# Shaping a nanobody against a TfoX N-terminal domain protein

The target is a TfoX N-terminal domain-containing protein from Alphaproteobacteria. Its site consists of a helical face, a neighbouring strand and nearby loops. The binder is a nanobody of 114 residues.

Target sequence: MKGKWKQSPPELIAAFDAAIAGRPGVERRQMFGCPCAFLKGNMLSGLFQDQMMVRLSEADRAKASLEAAATPFAPGGRPMREYVVLPPEIVADKRKVGAWLKRAIAHVETMPAKKPPKTKDKA

Starting nanobody: QVQLVETGGGLVQPGGSLRLSCTASGFTFSSSIMTWYRQAPGKQRELVAVITSDSSYINYTDSVRGRFTISRDNTKNMVYLQMNSLKPEDTAVYYCNVYYYDSWGQGTQVTVSS

Predicted structure:
């Protein structure tokens, strides 16, 4: 069975691309049809359907829940514990989304570098 | 399976205090962010307090800051909410949860009324 899901809206893709643009070392990739951002081979952010998620430290996930009304990222009902979903009003605000991306970058900077994965999709 | 059991609710007068407890099982409690939520009649469930696995970060929604204290005991898999200076606006069913989980226990009713 082929995995099909709703594509991200063009305005969300544009906001994501604008938010990651010009950030040193950040690589934009397509993973299973979804735009994603990597740093040192580790994913820091991406899009899934109408959601933008960011990878944060435990403290920053707790902070995002109260300060930004971020919610758990649980594609298909299965939580990806390191990620939170930013609400649309945050994503639409260039300064706010940029601040959360800065926190995600800082978190991923603390992680060991990974070799870039070869581009092999699995369904 | 995650199980969350809230206790300690009751009827209390304004200005009073209650201590809520939550017993947690079915997940690695000592590595999880724990939360308290509340849901007043006719309102959506709102996050009240959050505590990281090692208690190094604790925060509260503005309406309870300075009055409520979240804490945890990782040796007993318990999280607590000490509620002081209670107001009628604090009347709600209170739920604990692990941050990533989208199922809820029965909750515990807190009623603040003269």
């Amino acid at each position: 069975m082929k995995g099909k899901w709703k594509q991200s809206p063009p305005e969300l893709i544009a906001a994501f691309d604008a938010a990651i643009a010009g950030r040193p070392g950040v690589e934009r990739r397509q993973m299973f049809g979804c735009p994603c951002a990597f740093l040192k081979g580790n994913m820091l952010s991406g899009l899934f359907q109408d959601q933008m998620m960011v990878r944060l430290s435990e403290a920053d996930r707790a902070k995002a829940s109260l300060e930004a009304a971020a919610t758990p990222f649980a594609p298909g009902g299965r939580p990806m514990r390191e990620y939170v979903v930013l609400p649309p009003e945050i994503v639409a605000d260039k300064r706010k989304v940029g601040a959360w991306l800065k926190r995600a970058i800082a978190h991923v900077e603390t992680m060991p570098a990974k070799k870039p994965p070869k581009t092999k999709d699995k369904a | 399976q995650v199980q969350l059991v809230e206790t300690g609710g009751g009827l209390v007068q304004p200005g009073g205090s209650l201590r809520l407890s939550c017993t947690a099982s079915g997940f690695t409690f000592s590595s999880s962010i724990m939360t308290w939520y509340r849901q007043a009649p006719g309102k959506q469930r709102e996050l009240v307090a959050v505590i990281t696995s090692d208690s190094s970060y604790i925060n509260y929604t503005d309406s309870v800051r300075g009055r409520f204290t979240i804490s945890r005991d990782n040796t007993k898999n318990m999280v607590y909410l000490q509620m002081n200076s209670l107001k009628p606006e604090d009347t709600a069913v209170y739920y604990c949860n692990v941050y990533y989980y989208d199922s809820w226990g029965q909750g515990t009713q807190v009623t603040v009324s003269s």

Numbering runs sequentially along each chain and follows no antibody scheme. The target's helix presents E58, A59, R61, A62, K63, S65 and L66, its strand supplies V84, and its loops add A70, T71, P72, P79 and R81.

At the start, the binder covers the helix with I33 of CDR1, framework residue L47 and much of CDR2, while Y99 and Y100 of CDR3 reach toward the loops. All structures and effects described here come from computation, and none has been measured. Each mutant is compared with the template, meaning the best design so far.

## 1. Y99F

For the binder in complex with the target, Y99F is predicted to reduce affinity. Binder Y99 hydrogen-bonds to target S65 and rests against S65, P72 and V84. Phenylalanine keeps the ring without the hydroxyl, so the lost bond may matter here, but the mutant cannot be placed reliably enough to tell.

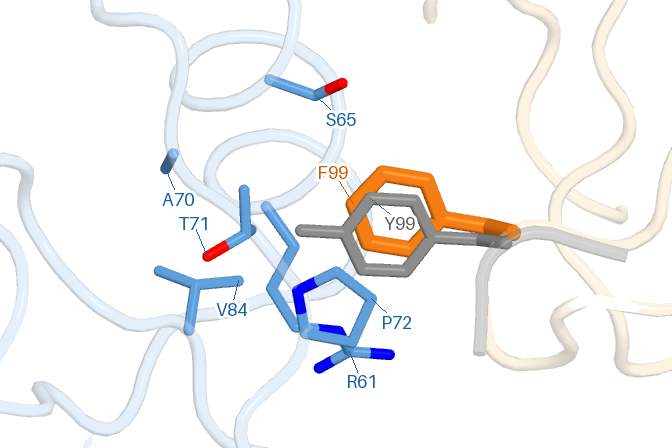
Y99F near target R61, S65, A70, T71, P72 and V84, with the old side chain gray, the new one orange and target residues blue. The close-ups each come from a single predicted structure, whose polar contacts are dashed; the discussion ignores those that don't recur across predictions.

## 2. S32N

After S32N, the binder is expected to bind tighter. The CDR1 serine only grazes target E58, while the longer asparagine also brushes R81. Elsewhere, binder Y100 gains a hydrogen bond to target R81, which suggests an indirect benefit. This mutant becomes the template.

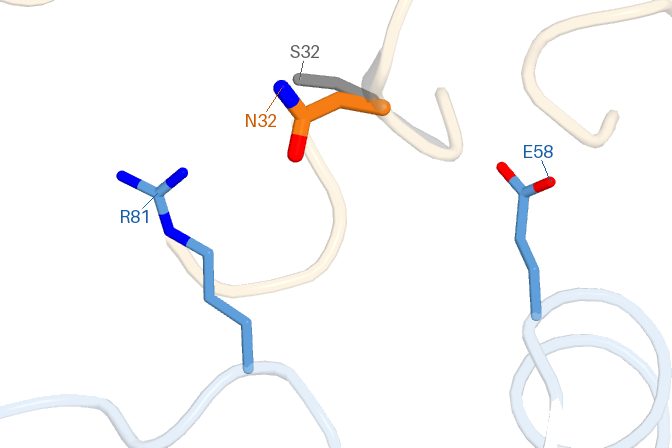
S32N beside target E58 and R81.

## 3. S53Y and Y57F

As a variant of the template, S53Y with Y57F is a much weaker predicted binder. In CDR2, S53 hydrogen-bonds to target E58 through backbone and side chain, and Y57 lies on target A59, A62 and K63. The mutant has no dependable binding geometry. Crowding at 53 or the missing hydroxyl at 57 could be responsible.

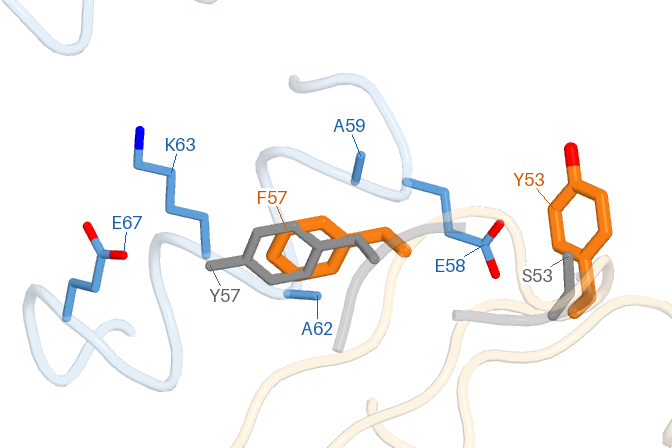
S53Y and Y57F with target E58, A59, A62, K63 and E67.

## 4. Y99R

The Y99R mutant should, by prediction, bind less tightly than the template. In this template, binder Y99 leans on target P72 and V84. Arginine keeps P72 and forms a hydrogen bond to target S65, but loses V84. A flexible, charged chain seems a poor replacement for a ring on this nonpolar patch.

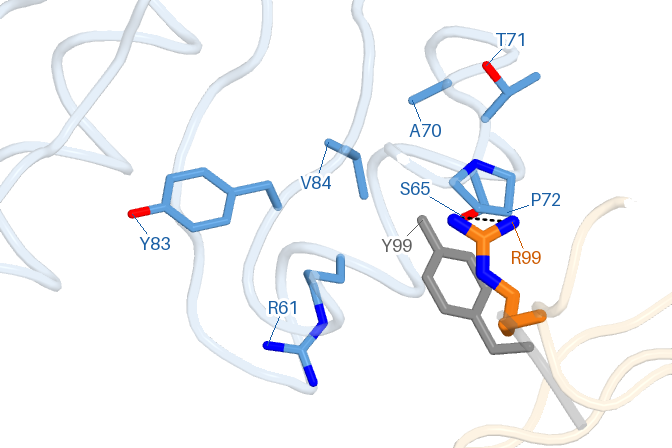
Y99R among target R61, S65, A70, T71, P72, Y83 and V84.

## 5. T52N and Y100E

Together, T52N and Y100E are computed to reduce affinity. Binder T52 sits against target E58, while Y100 contacts target P79 and hydrogen-bonds to R81. Glutamate might seem a natural partner for that arginine, but the nanobody docks differently: N52 skims target A69 and E89, and E100 skims target K96 and A99. Neither substitution can be blamed alone.

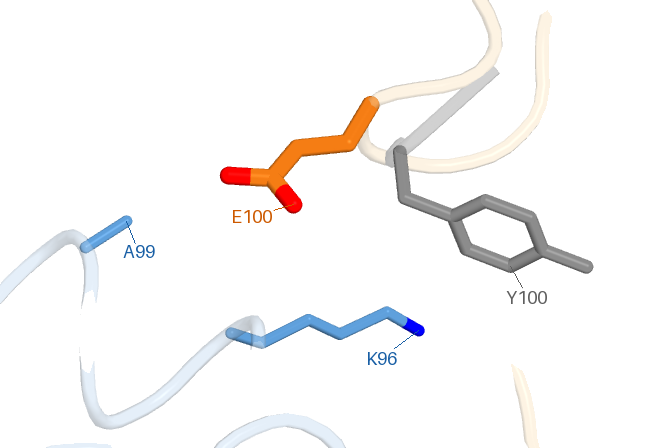
Y100E near target K96 and A99, with the old binder superimposed on the new pose.

## 6. Y100W

After Y100W, the modelled binder likely binds more loosely. Tryptophan preserves the tyrosine's packing against target P79 and R81, but not its hydrogen bond to R81. The larger ring reaches no new partner, so apparently nothing offsets that loss.

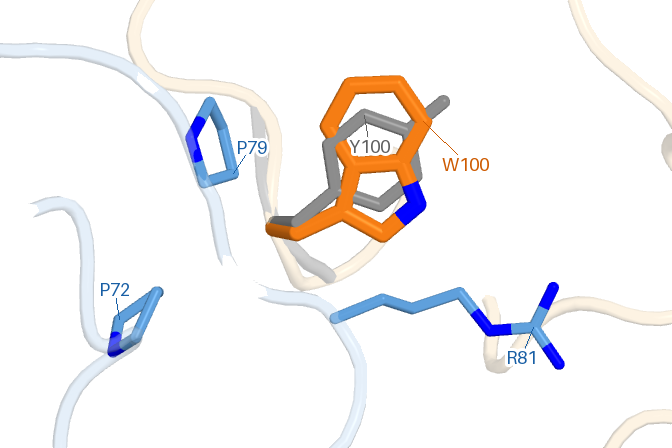
Y100W beside target P72, P79 and R81.

## 7. Y99F and Y100V

The mutant combining Y99F and Y100V is a stronger predicted binder than the template. Binder F99 retains target P72 and V84 and adds S65 and T71. V100 still meets target R81 but gives up the hydrogen bond and the P79 contact. Binder Y101 now covers P79, and binder I33 gains target R61.

Y99F alone was unfavorable in the starting design, so context matters. A smaller neighbour may let the ring settle better, although neither substitution is tested alone on this template. Both are carried forward.

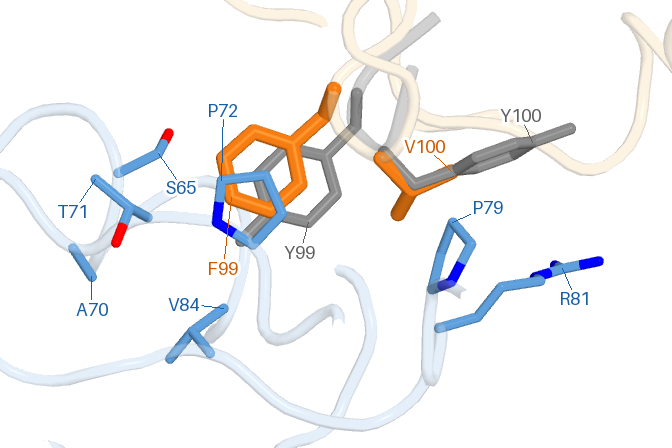
Y99F and Y100V with target S65, A70, T71, P72, P79, R81 and V84.

## 8. T52H

The T52H mutant is expected to bind far less tightly than the template. The compact binder threonine fits against target E58, whereas histidine yields no trustworthy placement of the nanobody. Its ring may be too bulky so close to the helix.

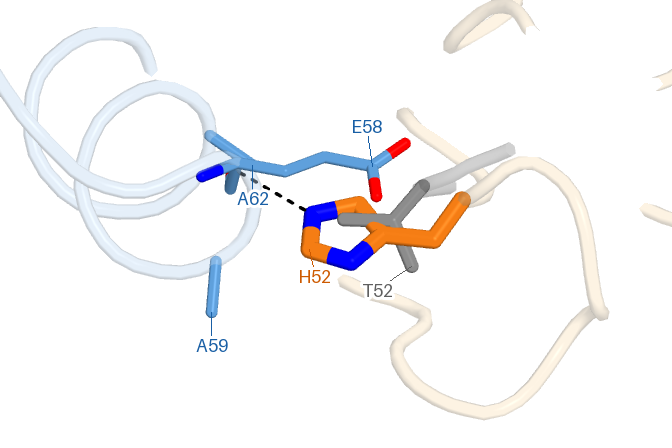
T52H facing target E58, A59 and A62.

## 9. Y57A

In the modelled complex, Y57A is a strongly affinity-reducing substitution. Binder Y57 spans target A59, A62 and K63, where the small alanines leave room for a broad ring. A methyl group could hardly cover that surface, a plausible explanation although the mutant's own pose is uncertain.

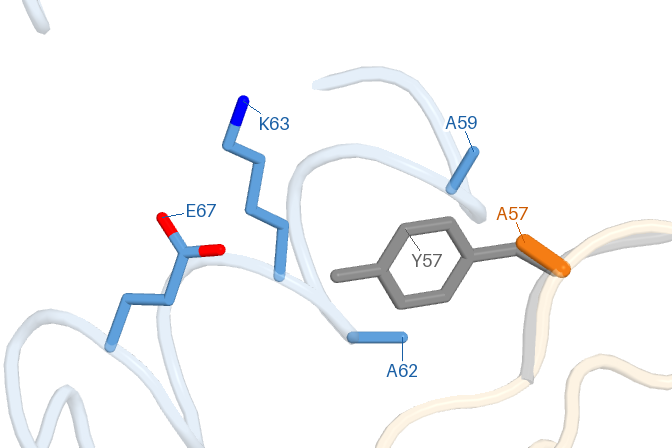
Y57A superimposed on the earlier design's pose, with target A59, A62, K63 and E67.

## 10. N32E

After N32E, the binder is predicted to bind about as before. Glutamate replaces glancing contacts with target E58 and R81 by a salt bridge to R81. The cost of stripping water from the charges may cancel their attraction. The template keeps N32.

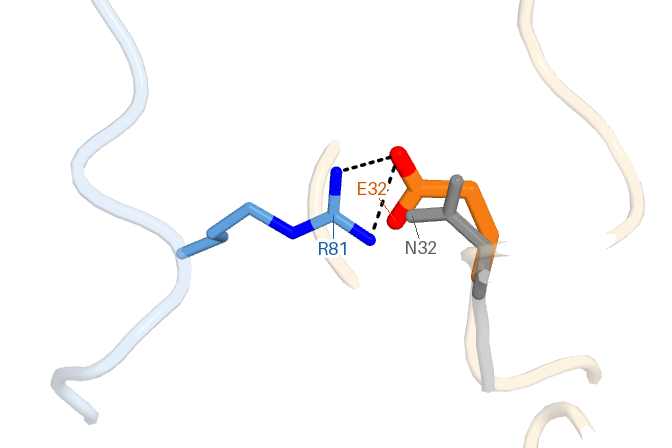
N32E next to target R81.

## 11. N59G

As a variant of the template, N59G is computed to be a stronger binder. The CDR2 asparagine presses on target L66, which glycine scarcely reaches. The contacts do not explain the gain, though removing a polar amide from beside a leucine, or freeing the backbone, might help. G59 joins the template.

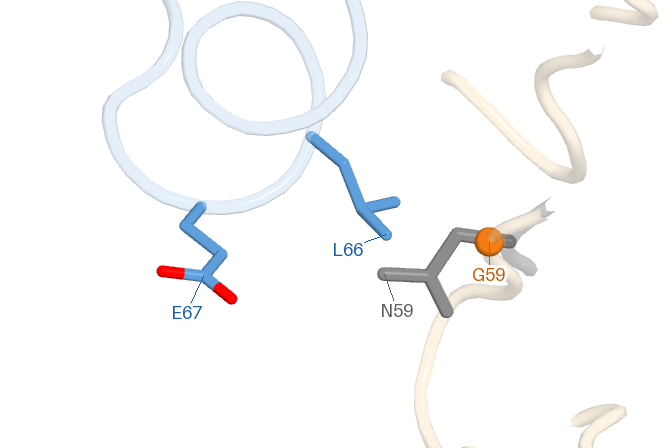
N59G near target L66 and E67.

## 12. V50T and G59D

With V50T and G59D, the binder is expected to hold the target far less tightly. Binder V50 contacts target A62 and L66, but the more polar threonine keeps only A62. Binder D59 lies against target L66 and brings a negative charge near E67. Both poorer hydrophobic packing and repulsion could contribute, and this pair does not separate them. A new contact between binder L47 and target S65 does not compensate.

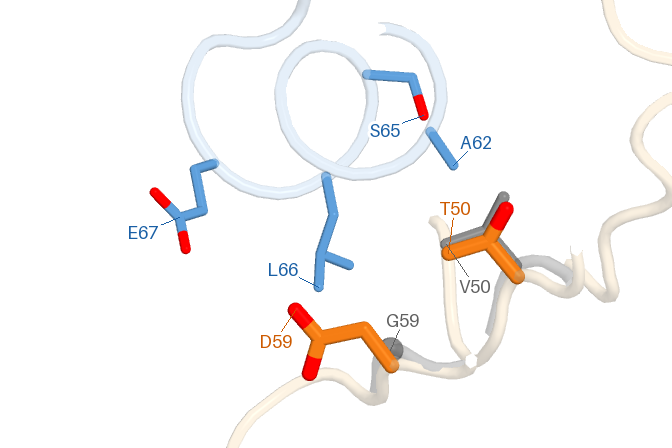
V50T and G59D with target A62, S65, L66 and E67.

## 13. T52K

T52K is predicted to reduce affinity sharply. Lysine keeps the threonine's contact with target E58, forms a salt bridge to it and reaches A59. Binder D54 also no longer sits near the like charge of E58. However, binder Y57 loses target A59. As with histidine, a larger side chain may disturb the fit of CDR2, however attractive its own contacts look.

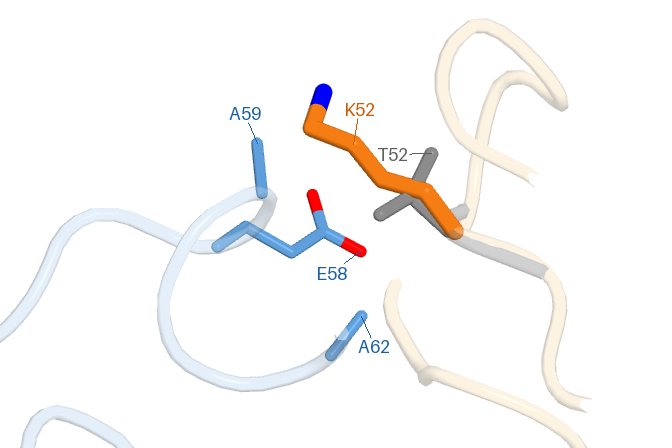
T52K facing target E58, A59 and A62.

## 14. S53K

After S53K, the modelled binder likely binds more loosely. The backbone hydrogen bond to target E58 survives, but the serine's side-chain bond gives way to packing, with no salt bridge. Binder I33 also loses target R61, while binder L47 gains S65. A short hydroxyl appears to suit this carboxylate better than a long cation.

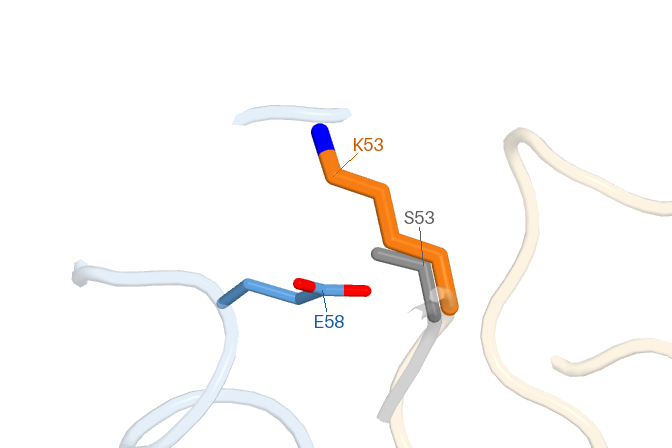
S53K beside target E58.

## 15. S31V and N32I

The mutant carrying S31V and N32I is a weaker predicted binder. Binder position 31 keeps its backbone hydrogen bond to target R81, and position 32 remains at the fringe of E58 and R81. These unchanged contacts offer no explanation, although branched hydrophobic residues may be ill suited to such charged surroundings.

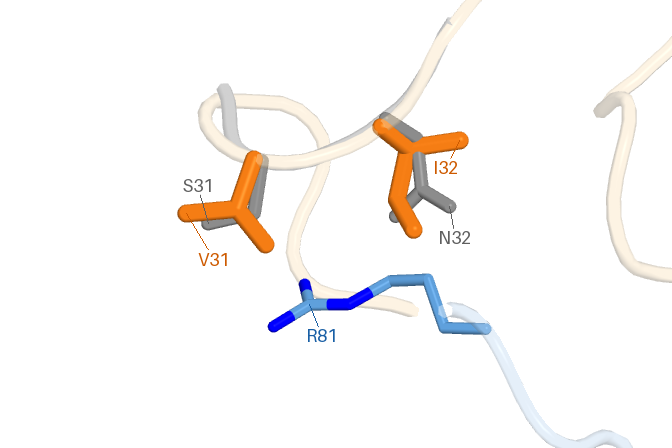
S31V and N32I near target R81.

## 16. N32S and F99L

With N32S and F99L, the binder should, by computation, bind less tightly than the template. Binder S32 makes the same faint contacts as asparagine, whereas L99 keeps target S65 and loses T71, P72 and V84. Binder I33 also loses target R61, while L47 gains target S65. The missing ring is a plausible cause, but the mutant also reverses a favorable substitution at 32.

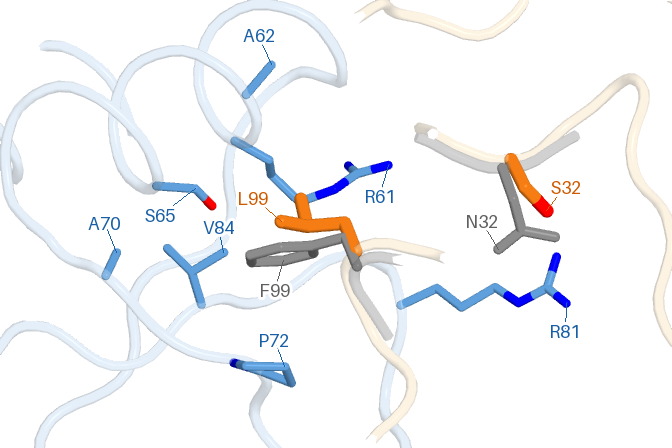
N32S and F99L with target R61, A62, S65, A70, P72, R81 and V84.

## 17. F99D

For the modelled complex, F99D is a strongly affinity-reducing substitution. The ring's packing against target S65, T71, P72 and V84 shrinks to a marginal touch on P72. Aspartate is probably too short and too polar for this patch. New contacts from binder L47 to target S65 and binder V100 to target P79 do not make up the difference.

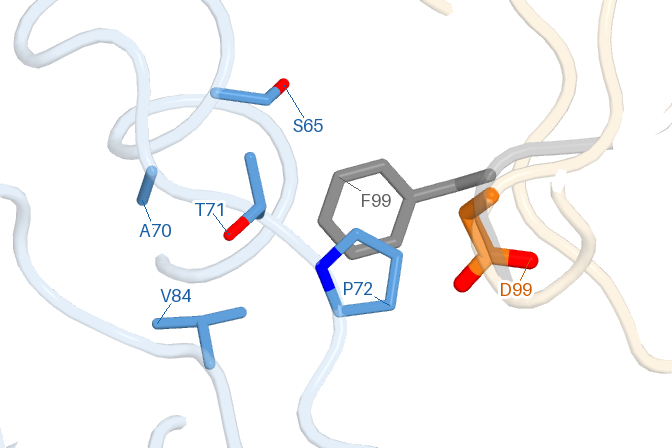
F99D among target S65, A70, T71, P72 and V84.

## The resulting design

The best design is mutant 11, which carries S32N, N59G, Y99F and Y100V. It is predicted to bind far better than the starting nanobody, and its interface is modelled with confidence.

Final sequence: QVQLVETGGGLVQPGGSLRLSCTASGFTFSSNIMTWYRQAPGKQRELVAVITSDSSYIGYTDSVRGRFTISRDNTKNMVYLQMNSLKPEDTAVYYCNVFVYDSWGQGTQVTVSS

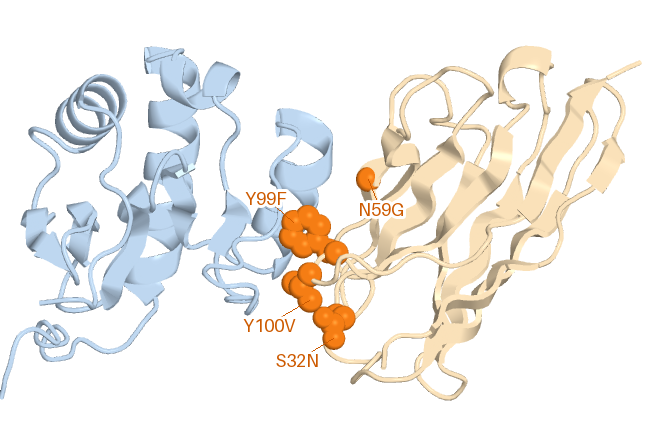
The whole final complex, with the target pale blue, the binder pale orange and side chains that differ from the start as orange spheres.

## What this target wants from a binder

Along the helix, the predictions favor broad, largely nonpolar coverage. Binder Y57 lies across target A59, A62 and K63, while binder I33, L47 and V50 cover the stretch from E58 to L66. Beside target E58, they favor the compact binder residues T52 and S53, the latter supplying hydrogen bonds.

Toward the loops, they favor an aromatic ring at binder position 99 against target P72 and V84, best as phenylalanine paired with V100. Binder Y101 then covers target P79, and the backbone of binder S31 holds target R81. At the margins, asparagine or glutamate serves at binder position 32, and glycine is preferred at 59.

The predictions argue against larger side chains at binder positions 52 and 53 and against losing the rings at 57 or 99. Paired substitutions also caution, less directly, against hydrophobic residues at 31 and 32, or a polar 50 with an acidic 59. Overall, they favor close fit over added charge pairs, since neither new salt bridge improves the design.